The target was the anti-sigma factor antagonist from Pelagibacter.

Target sequence: MSYPEKTENDVLIITANGEIDLENSGGLREQIASALDANTAVSIIMSDVAYIDSSGVAALIESKQRAGEGGKEFKIIKPSEAVLSVIKLAKLDSFFDIEN

Starting nanobody binder, numbered sequentially along the chain: QVQLVESGGGLVQAGGSLRLSCAASGNILSDNVMGWYRQTPGSQRELVATIVNFRTSKAGNTNYVDSVKGRFTISGDNAKNTVYLQMSSLKPEDTAVYYCNLVLLDGRSGDIYEYWGQGTQVTVSS

In silico complex, binder last:
């Protein structure tokens, strides 16, 4: 729907960018859900994400939970300093599968 | 404003059990992370266990520090806005002040709020 996708080694990779807030977190949630429906492993690259708020974090939480319920993998790859800072503030750094 | 009230701490012999409770007062209809941390004098506050409460998911995801896996269990009661820590096979090394933590993800404002309880002492004697 919104962010570029690429399949590599049976992993569907979404490359996010810009600001993730209430205006677009719903779209991100739907994009990841669709990717998880069609794939066993989904990763999101967040190196170009300049800002994320609680609505964006909620979309990531829901994605991780959906993956777990389906026996599938969801990873956050190379989160920007902004993204990592918010994840740590939210006490979710052990909850997510983060690859730097 | 949310207030967290811990209970259940105390003195127990090694090998014993305790159940800690943390009740959140106020309105916590948002997605949240609750957890238990512990601190001994001269050390930093250490994660013990967390539970992620997402309103649309039936199963809360839990995480534990390695030293308590298999001995401690975190659970929640969303109807009571309460989180529990069941501690079994207690060791003198578990002696600490245990703090409840709540993080609220307010999807309306985009804000993240953090609250801490006052702490409850757990003392495990040999």
């Amino acid at each position: 729907m919104s962010y570029p996708e690429k399949t590599e080694n049976d992993v569907l990779i979404i490359t996010a960018n810009g600001e993730i807030d209430l205006e677009n977190s719903g779209g991100l949630r739907e994009q990841i859900a669709s990717a998880l429906d069609a794939n066993t492993a989904v990763s999101i690259i967040m190196s170009d994400v300049a800002y994320i708020d609680s609505s964006g974090v909620a979309a990531l939480i829901e994605s991780k939970q959906r993956a777990g319920e389906g026996g599938k993998e969801f990873k956050i790859i190379k989160p920007s300093e902004a993204v990592l800072s918010v994840i740590k503030l939210a006490k979710l750094d052990s909850f997510f599968d983060i690859e730097n | 404003q949310v207030q967290l009230v811990e209970s259940g701490g105390g003195l127990v012999q090694a090998g014993g059990s305790l159940r800690l409770s943390c009740a959140a007062s106020g309105n916590i209809l948002s997605d949240n992370v609750m957890g238990w941390y512990r601190q001994t004098p001269g050390s930093q506050r250490e994660l013990v266990a967390t539970i992620v409460n997402f309103r649309t998911s039936k199963a809360g995801n839990t995480n534990y520090v390695d030293s308590v896996k298999g001995r401690f269990t975190i659970s929640g009661d969303n109807a009571k806005n309460t989180v529990y820590l069941q501690m079994s096979s207690l060791k003198p090394e578990d002696t600490a002040v245990y703090y409840c933590n709540l993080v609220l993800l307010d999807g309306r404002s985009g804000d993240i709020y953090e609250y801490w309880g006052q702490g409850t002492q757990v003392t495990v004697s040999s």

All structures and binding outcomes described here were computed predictions, not measurements.

## Design 1: positions 54 and 101

The binder substitutions were Phe54 to Asn and Asn101 to Pro. Phe54, in CDR2, had rested against target Ala58, Ile61, Glu62 and Gln65, while Asn101, in CDR3, grazed target Lys91. Predicted binding showed a large loss relative to the parent sequence, here the starting nanobody. No reliable pose emerged. Lost aromatic packing or a proline-distorted backbone could have been responsible.

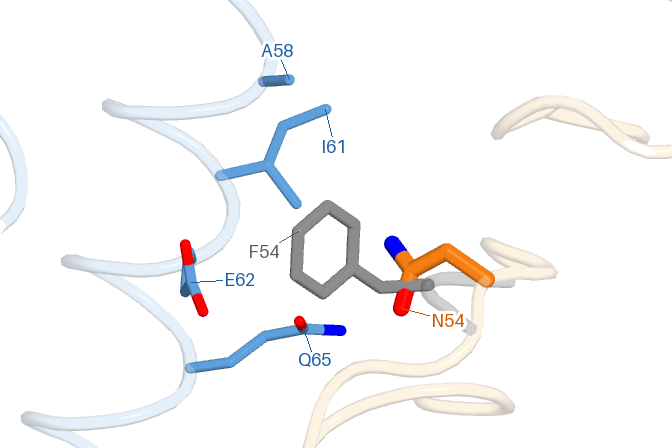
Phe54 to Asn, overlaid on the parent pose, with the old side chain gray, the new one orange, and target Ala58, Ile61, Glu62 and Gln65 blue. Throughout, dashed lines are the polar contacts of just the one model drawn; the text counts only contacts that most of the models share.

## Design 2: positions 57 and 105

Ser57 to Asn changed a CDR2 residue lightly touching target Gln65 and Glu69, and Leu105 to Arg changed a CDR3 residue packed against target Ser54. Modelled affinity stood far below that of the parent sequence. The binder could not be placed with confidence. A long, charged arginine may have fitted poorly in the leucine's space, although that substitution was not isolated.

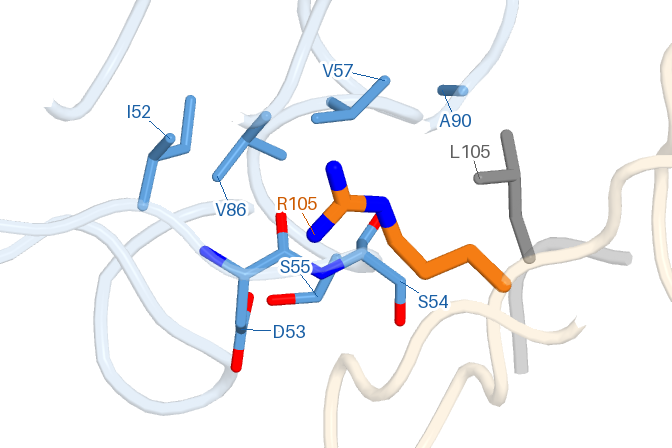
Leu105 to Arg, overlaid on the parent pose near target Ser54, Val57, Val86 and Ala90.

## Design 3: position 31

The binder was modified through Asp31 to Asn, at a CDR1 position that had brushed target Ala58, and its predicted affinity rose. Asn31 made no consistent contact, and binder Asn61 lost its packing against target Phe95, so the contacts did not explain the gain. Removing a negative charge near the interface may have helped. Asn31 was carried forward.

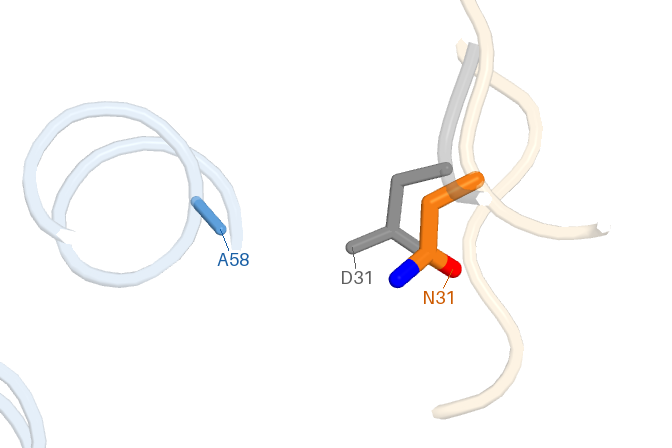
Asp31 to Asn, with target Ala58.

## Design 4: positions 33, 57 and 112

This design combined Val33 to Leu, Ser57 to Thr and Ile112 to Leu. Val33 in CDR1 had packed against target Leu92, Ser57 had grazed target Gln65, and Ile112 in CDR3 had lain against target Ser54, Leu89 and Ala90. The result for computed binding was a large loss relative to the parent sequence. No dependable pose was found. All three substitutions conserved side-chain chemistry, suggesting that shape mattered for at least one.

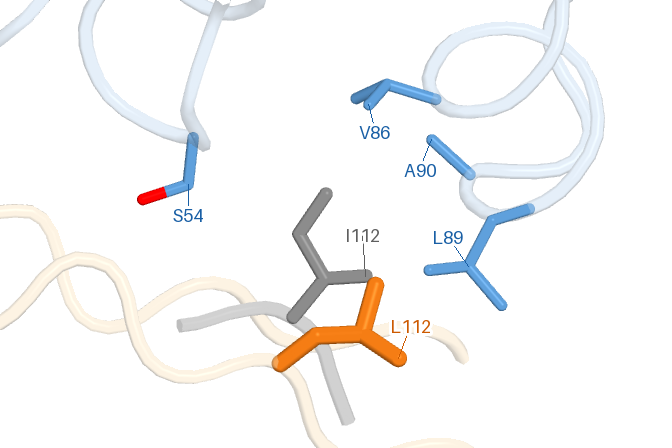
Ile112 to Leu, overlaid on the parent pose beside target Ser54, Val86, Leu89 and Ala90.

## Design 5: positions 101 and 108

Asn101 to Asp and Arg108 to Ser both altered CDR3, where Asn101 now packed against target Lys91 and Arg108 skimmed target Leu22. Expected affinity stood above that of the parent sequence. Asp101 formed a salt bridge with target Lys91, while Ser108 kept the faint contact of its predecessor. Charge pairing was a plausible reason, though the two effects could not be separated. Both substitutions were kept.

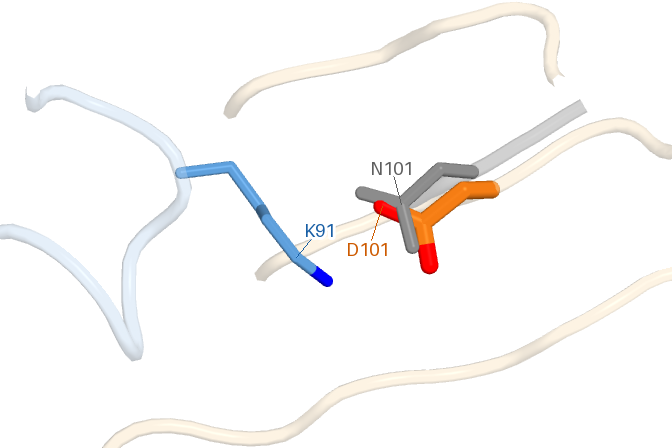
Asn101 to Asp, with target Lys91.

## Design 6: positions 53, 56 and 107

The binder received Asn53 to Ser and Thr56 to Ile in CDR2, and Gly107 to Thr in CDR3. Asn53 had lacked a stable contact, Thr56 had grazed target Gln65, and Gly107 had brushed target Leu22, Ser54 and Ser55. Predicted affinity rose. Thr107 packed against target Ser55, Ser53 just reached target Gln65, and Ile56 had no consistent partner. The threonine may have filled space that glycine left empty, but it was not tested alone. All three entered the parent sequence.

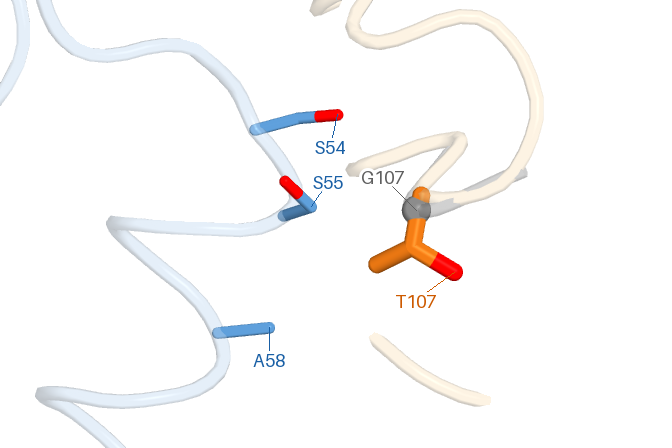
Gly107 to Thr, with target Ser54, Ser55 and Ala58.

## Design 7: positions 53, 58 and 111

The substitutions were Ser53 to Asn, Lys58 to Arg and Asp111 to Glu. In CDR2, Ser53 and Lys58 had lightly touched target Gln65 and Glu69, respectively, while Asp111 in CDR3 made a backbone hydrogen bond to target Ser54. Modelled binding was near parity with the parent sequence, which was retained. Asn53 lost its light contact, Arg58 kept its own, and binder Asp101 regained a salt bridge to target Lys91 that had lapsed in the parent. Glu111 preserved the hydrogen bond, probably because it depended little on side-chain length.

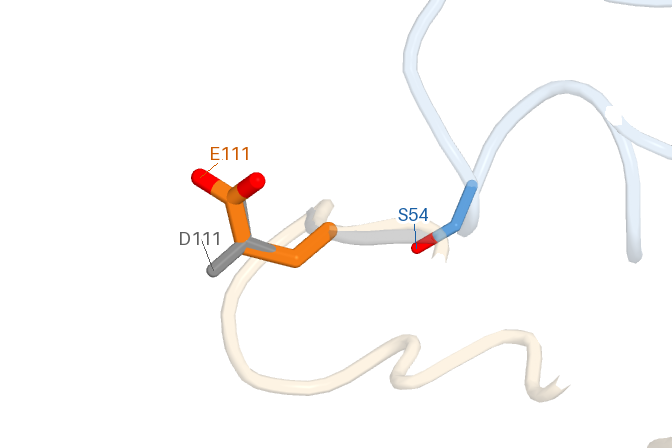
Asp111 to Glu, with target Ser54.

## Design 8: positions 101 and 107

Asp101 to Asn and Thr107 to Gly restored two starting residues. Asp101 had only grazed target Lys91, whereas Thr107 sat against target Ser55. Computed affinity stood below that of the parent sequence. Asn101 still grazed the lysine, but Gly107 made only faint contacts with target Leu22, Ser54 and Ser55. Lost threonine packing seemed the likelier cause, although the lost charge could have contributed.

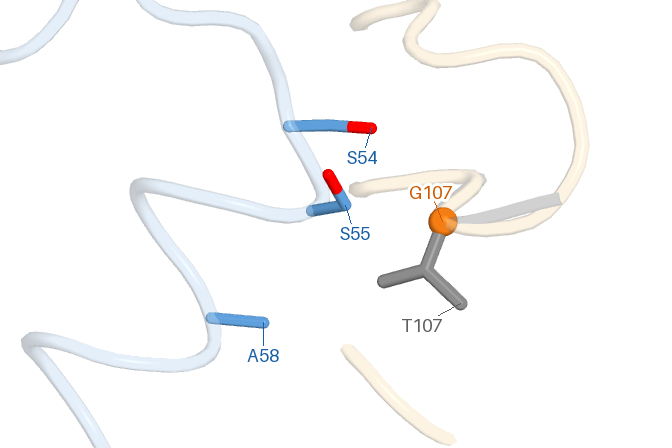
Thr107 to Gly, with target Ser54, Ser55 and Ala58.

## Design 9: position 58

Lys58 to Arg alone modified the binder, at a residue in marginal contact with target Glu69, and predicted affinity held about steady. Arg58 formed a salt bridge with that glutamate. Such a pair at the edge of an interface may gain little over the same charges interacting with water. The substitution was not kept.

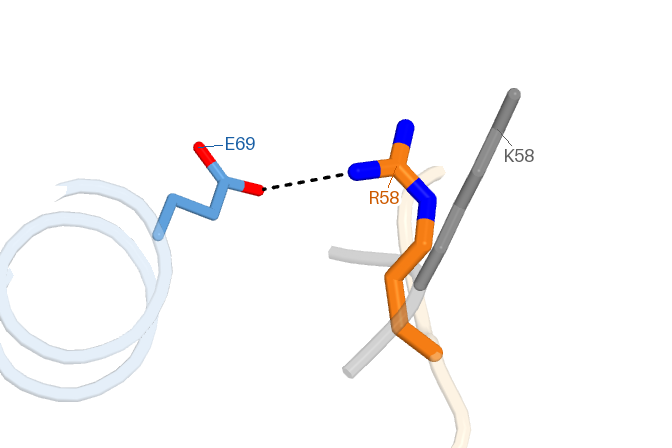
Lys58 to Arg, with target Glu69.

## Design 10: positions 57 and 106

Ser57 to Ala was paired with Asp106 to Ser in CDR3. Ser57 had no regular partner in this parent, and Asp106 made a backbone hydrogen bond to target Ser54. Predicted binding showed a loss relative to the parent sequence. Ser106 kept the bond and Ala57 gained no contact, so the contacts left the loss unexplained. Either original side chain might have supported the shape of its loop.

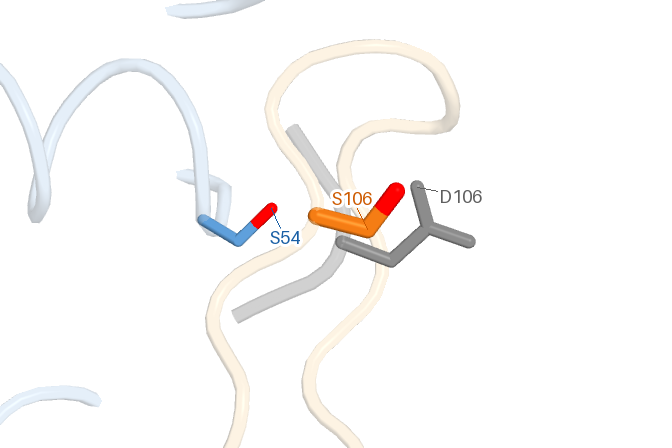
Asp106 to Ser, with target Ser54.

## Design 11: positions 58, 101 and 111

This design carried Lys58 to Arg, Asp101 to Asn and Asp111 to Glu. Lys58 had brushed target Glu69, Asp101 had brushed target Lys91, and Asp111 had made its backbone hydrogen bond to target Ser54. Modelled affinity stood roughly level with that of the parent sequence, which stayed in place. Arg58 had no stable contact, Asn101 packed against target Lys91, and Glu111 kept the bond. The charge at binder position 101 therefore appeared dispensable in this combination.

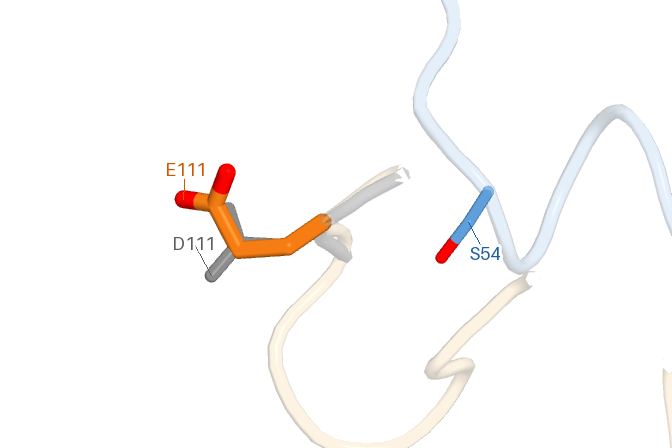
Asp111 to Glu, beside target Ser54.

## Design 12: position 57

The binder was altered through Ser57 to Pro, at a CDR2 position without a lasting target contact, and its expected affinity stayed about the same. Pro57 also found no partner. The loop apparently accommodated proline's restricted backbone without benefiting from it, and Ser57 was retained.

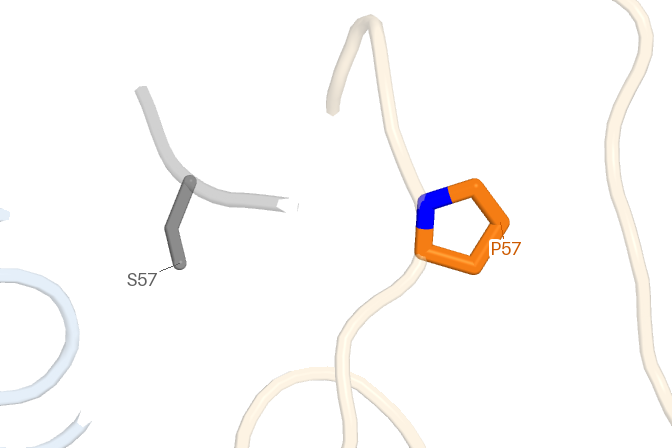
Ser57 to Pro, with the parent binder overlaid on the new pose and no target residue near enough to draw.

## Design 13: positions 56, 107 and 108

The substitutions were Ile56 to Thr, Thr107 to Gly and Ser108 to Arg. Ile56 had no consistent contact, Thr107 packed against target Ser55, and Ser108 skimmed target Leu22. The result for computed binding was a loss relative to the parent sequence. Contacts at binder positions 56 and 108 were unchanged, and Asp101 gained its salt bridge to target Lys91, but Gly107 only brushed target Leu22, Ser54 and Ser55. As in design 8, the loss accompanied removal of Thr107, supporting a role for its packing.

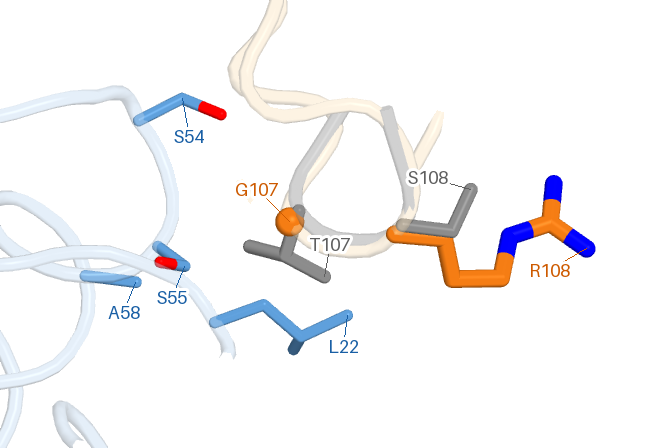
Thr107 to Gly and Ser108 to Arg, with target Leu22, Ser54, Ser55 and Ala58.

## Design 14: position 105

Leu105 to His replaced a side chain nestled against target Ser54 and Val57. Predicted affinity stood far below that of the parent sequence, and no trustworthy pose was obtained. This single substitution showed that position 105 was sensitive in its own right. A flat, polar ring was probably a poor match for a surface that suited aliphatic leucine.

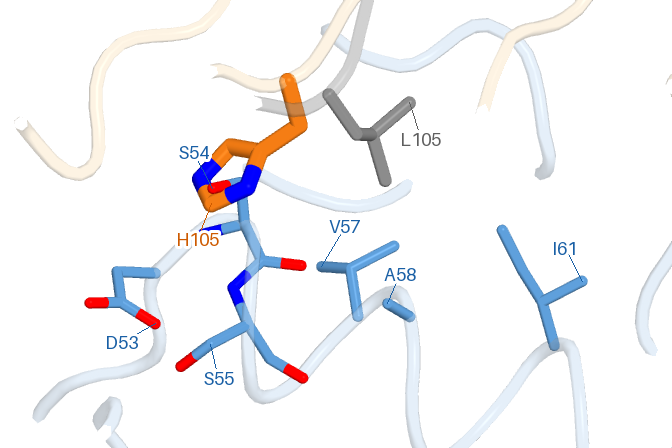
Leu105 to His, overlaid on the parent pose near target Ser54, Val57, Ala58 and Ile61.

## Design 15: positions 53, 55 and 110

The binder received Ser53 to Val, Arg55 to Leu and Gly110 to Leu. In CDR2, Ser53 had grazed target Gln65 and Arg55 had grazed target Glu62. Gly110, in CDR3, had hydrogen-bonded to target Ser54, including backbone to backbone. Modelled affinity fell sharply.

Leu110 kept those bonds and packed against target Leu22 and Asp53, and binder Phe54 gained packing against target Gln65. However, Val53 and Leu55 had no stable contacts, Thr107 lost its packing against target Ser55, and Asp111 lost its bond to target Ser54. The bulk at 110 may have shifted the loop, though the CDR2 substitutions could also have hurt.

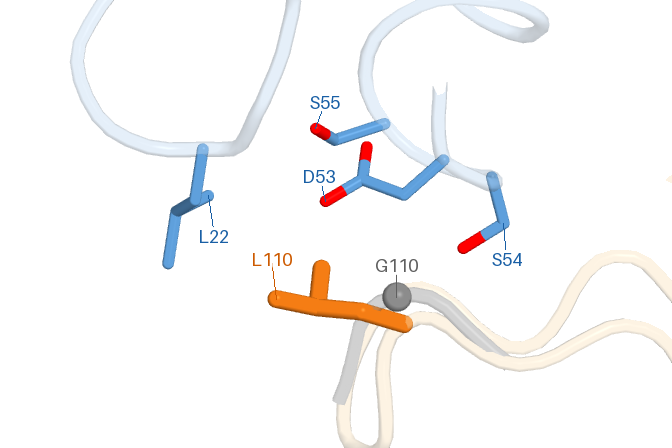
Gly110 to Leu, with target Leu22, Asp53, Ser54 and Ser55.

## Design 16: positions 110 and 111

Gly110 to Leu and Asp111 to Asn changed neighbours that both made backbone hydrogen bonds to target Ser54. Predicted binding showed a large loss relative to the parent sequence. Leu110 again lay against target Leu22 and Asp53, but both positions lost their hydrogen bonds, with Asn111 merely brushing the serine. Both designs containing Leu110 thus disturbed bonding to target Ser54, suggesting that glycine allowed a loop shape worth more than the added packing.

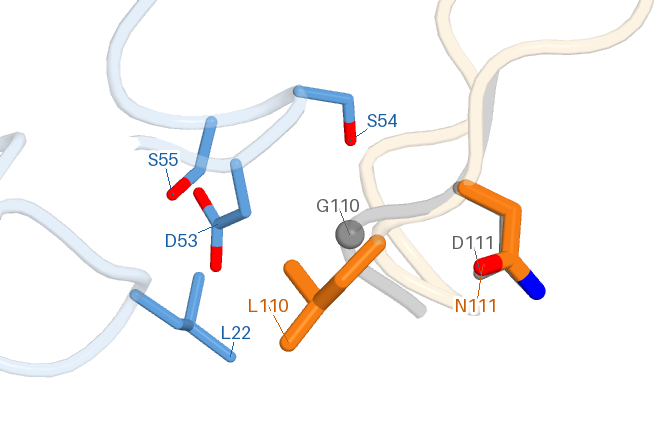
Gly110 to Leu and Asp111 to Asn, with target Leu22, Asp53, Ser54 and Ser55.

## Design 17: positions 56, 58 and 105

This design combined Ile56 to Tyr, Lys58 to Arg and Leu105 to Val. Ile56 had lacked a regular partner, Lys58 had grazed target Glu69, and Leu105 had packed against target Ser54 and Val57. Computed affinity stood far below that of the parent sequence. Tyr56 and Arg58 made no lasting contacts, and binder Phe54 gained packing against target Glu62. Val105 still met target Ser54 but no longer packed against Val57. Since Arg58 had been tolerated before, valine's shorter reach was a likely cause, though Tyr56 could not be excluded.

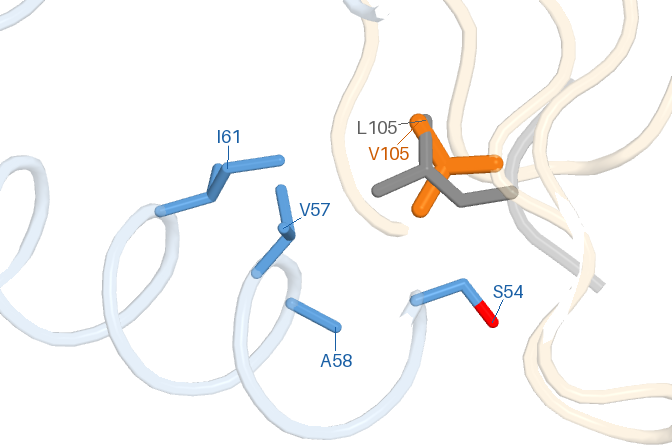
Leu105 to Val, with target Ser54, Val57, Ala58 and Ile61.

## Final sequence and target preferences

Design 6 was the best overall, with predicted binding far better than that of the starting nanobody. It carried Asp31 to Asn, Asn53 to Ser, Thr56 to Ile, Asn101 to Asp, Gly107 to Thr and Arg108 to Ser.

Final sequence: QVQLVESGGGLVQAGGSLRLSCAASGNILSNNVMGWYRQTPGSQRELVATIVSFRISKAGNTNYVDSVKGRFTISGDNAKNTVYLQMSSLKPEDTAVYYCDLVLLDTSSGDIYEYWGQGTQVTVSS

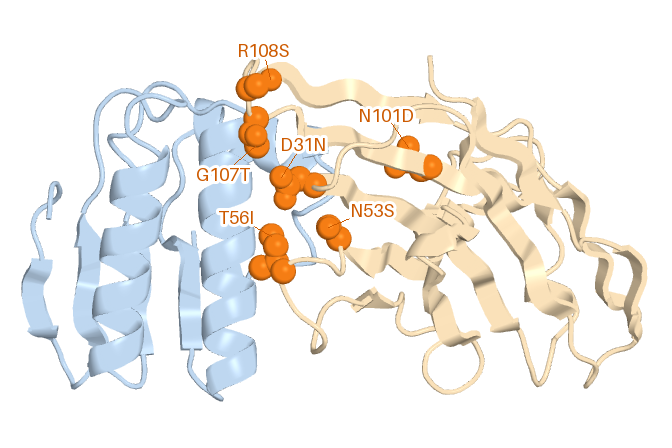
The final complex, with the target pale blue, the binder pale orange and the side chains that differ from the start as orange spheres.

CDR3 carried most of the confidently modelled interface. Binder Asp106, Gly110 and Asp111 made backbone hydrogen bonds to target Ser54, while Leu105 and Ile112 packed around that serine and reached target Val57 and Leu89, respectively. Binder Thr107 met target Ser55, Val103 lay against target Ala90 and Lys91, and Glu114 formed a salt bridge with that lysine. Outside CDR3, Val33 and Val52 covered target Leu92 and Phe95, and framework Asn61 hydrogen-bonded to target Gln65.

In the binder, the predictions favored leucine at 105 and neutral asparagine over aspartate at 31, both supported by single substitutions. Combined substitutions pointed to threonine at 107 and glycine at 110, and more tentatively to keeping Val33, Phe54, Asp106 and Ile112, although Phe54 was not a firm contact in the final model. The nonpolar side chains at 52 and 103 and the acid at 114 were never varied. Aspartate or asparagine appeared acceptable at 101, and either acid at 111. The predictions argued against polar, charged or shorter side chains at 105 and bulk at 110, and gave no clear reward for a salt bridge from 58. Overall, they favored close packing that left the backbone hydrogen bonds to target Ser54 intact.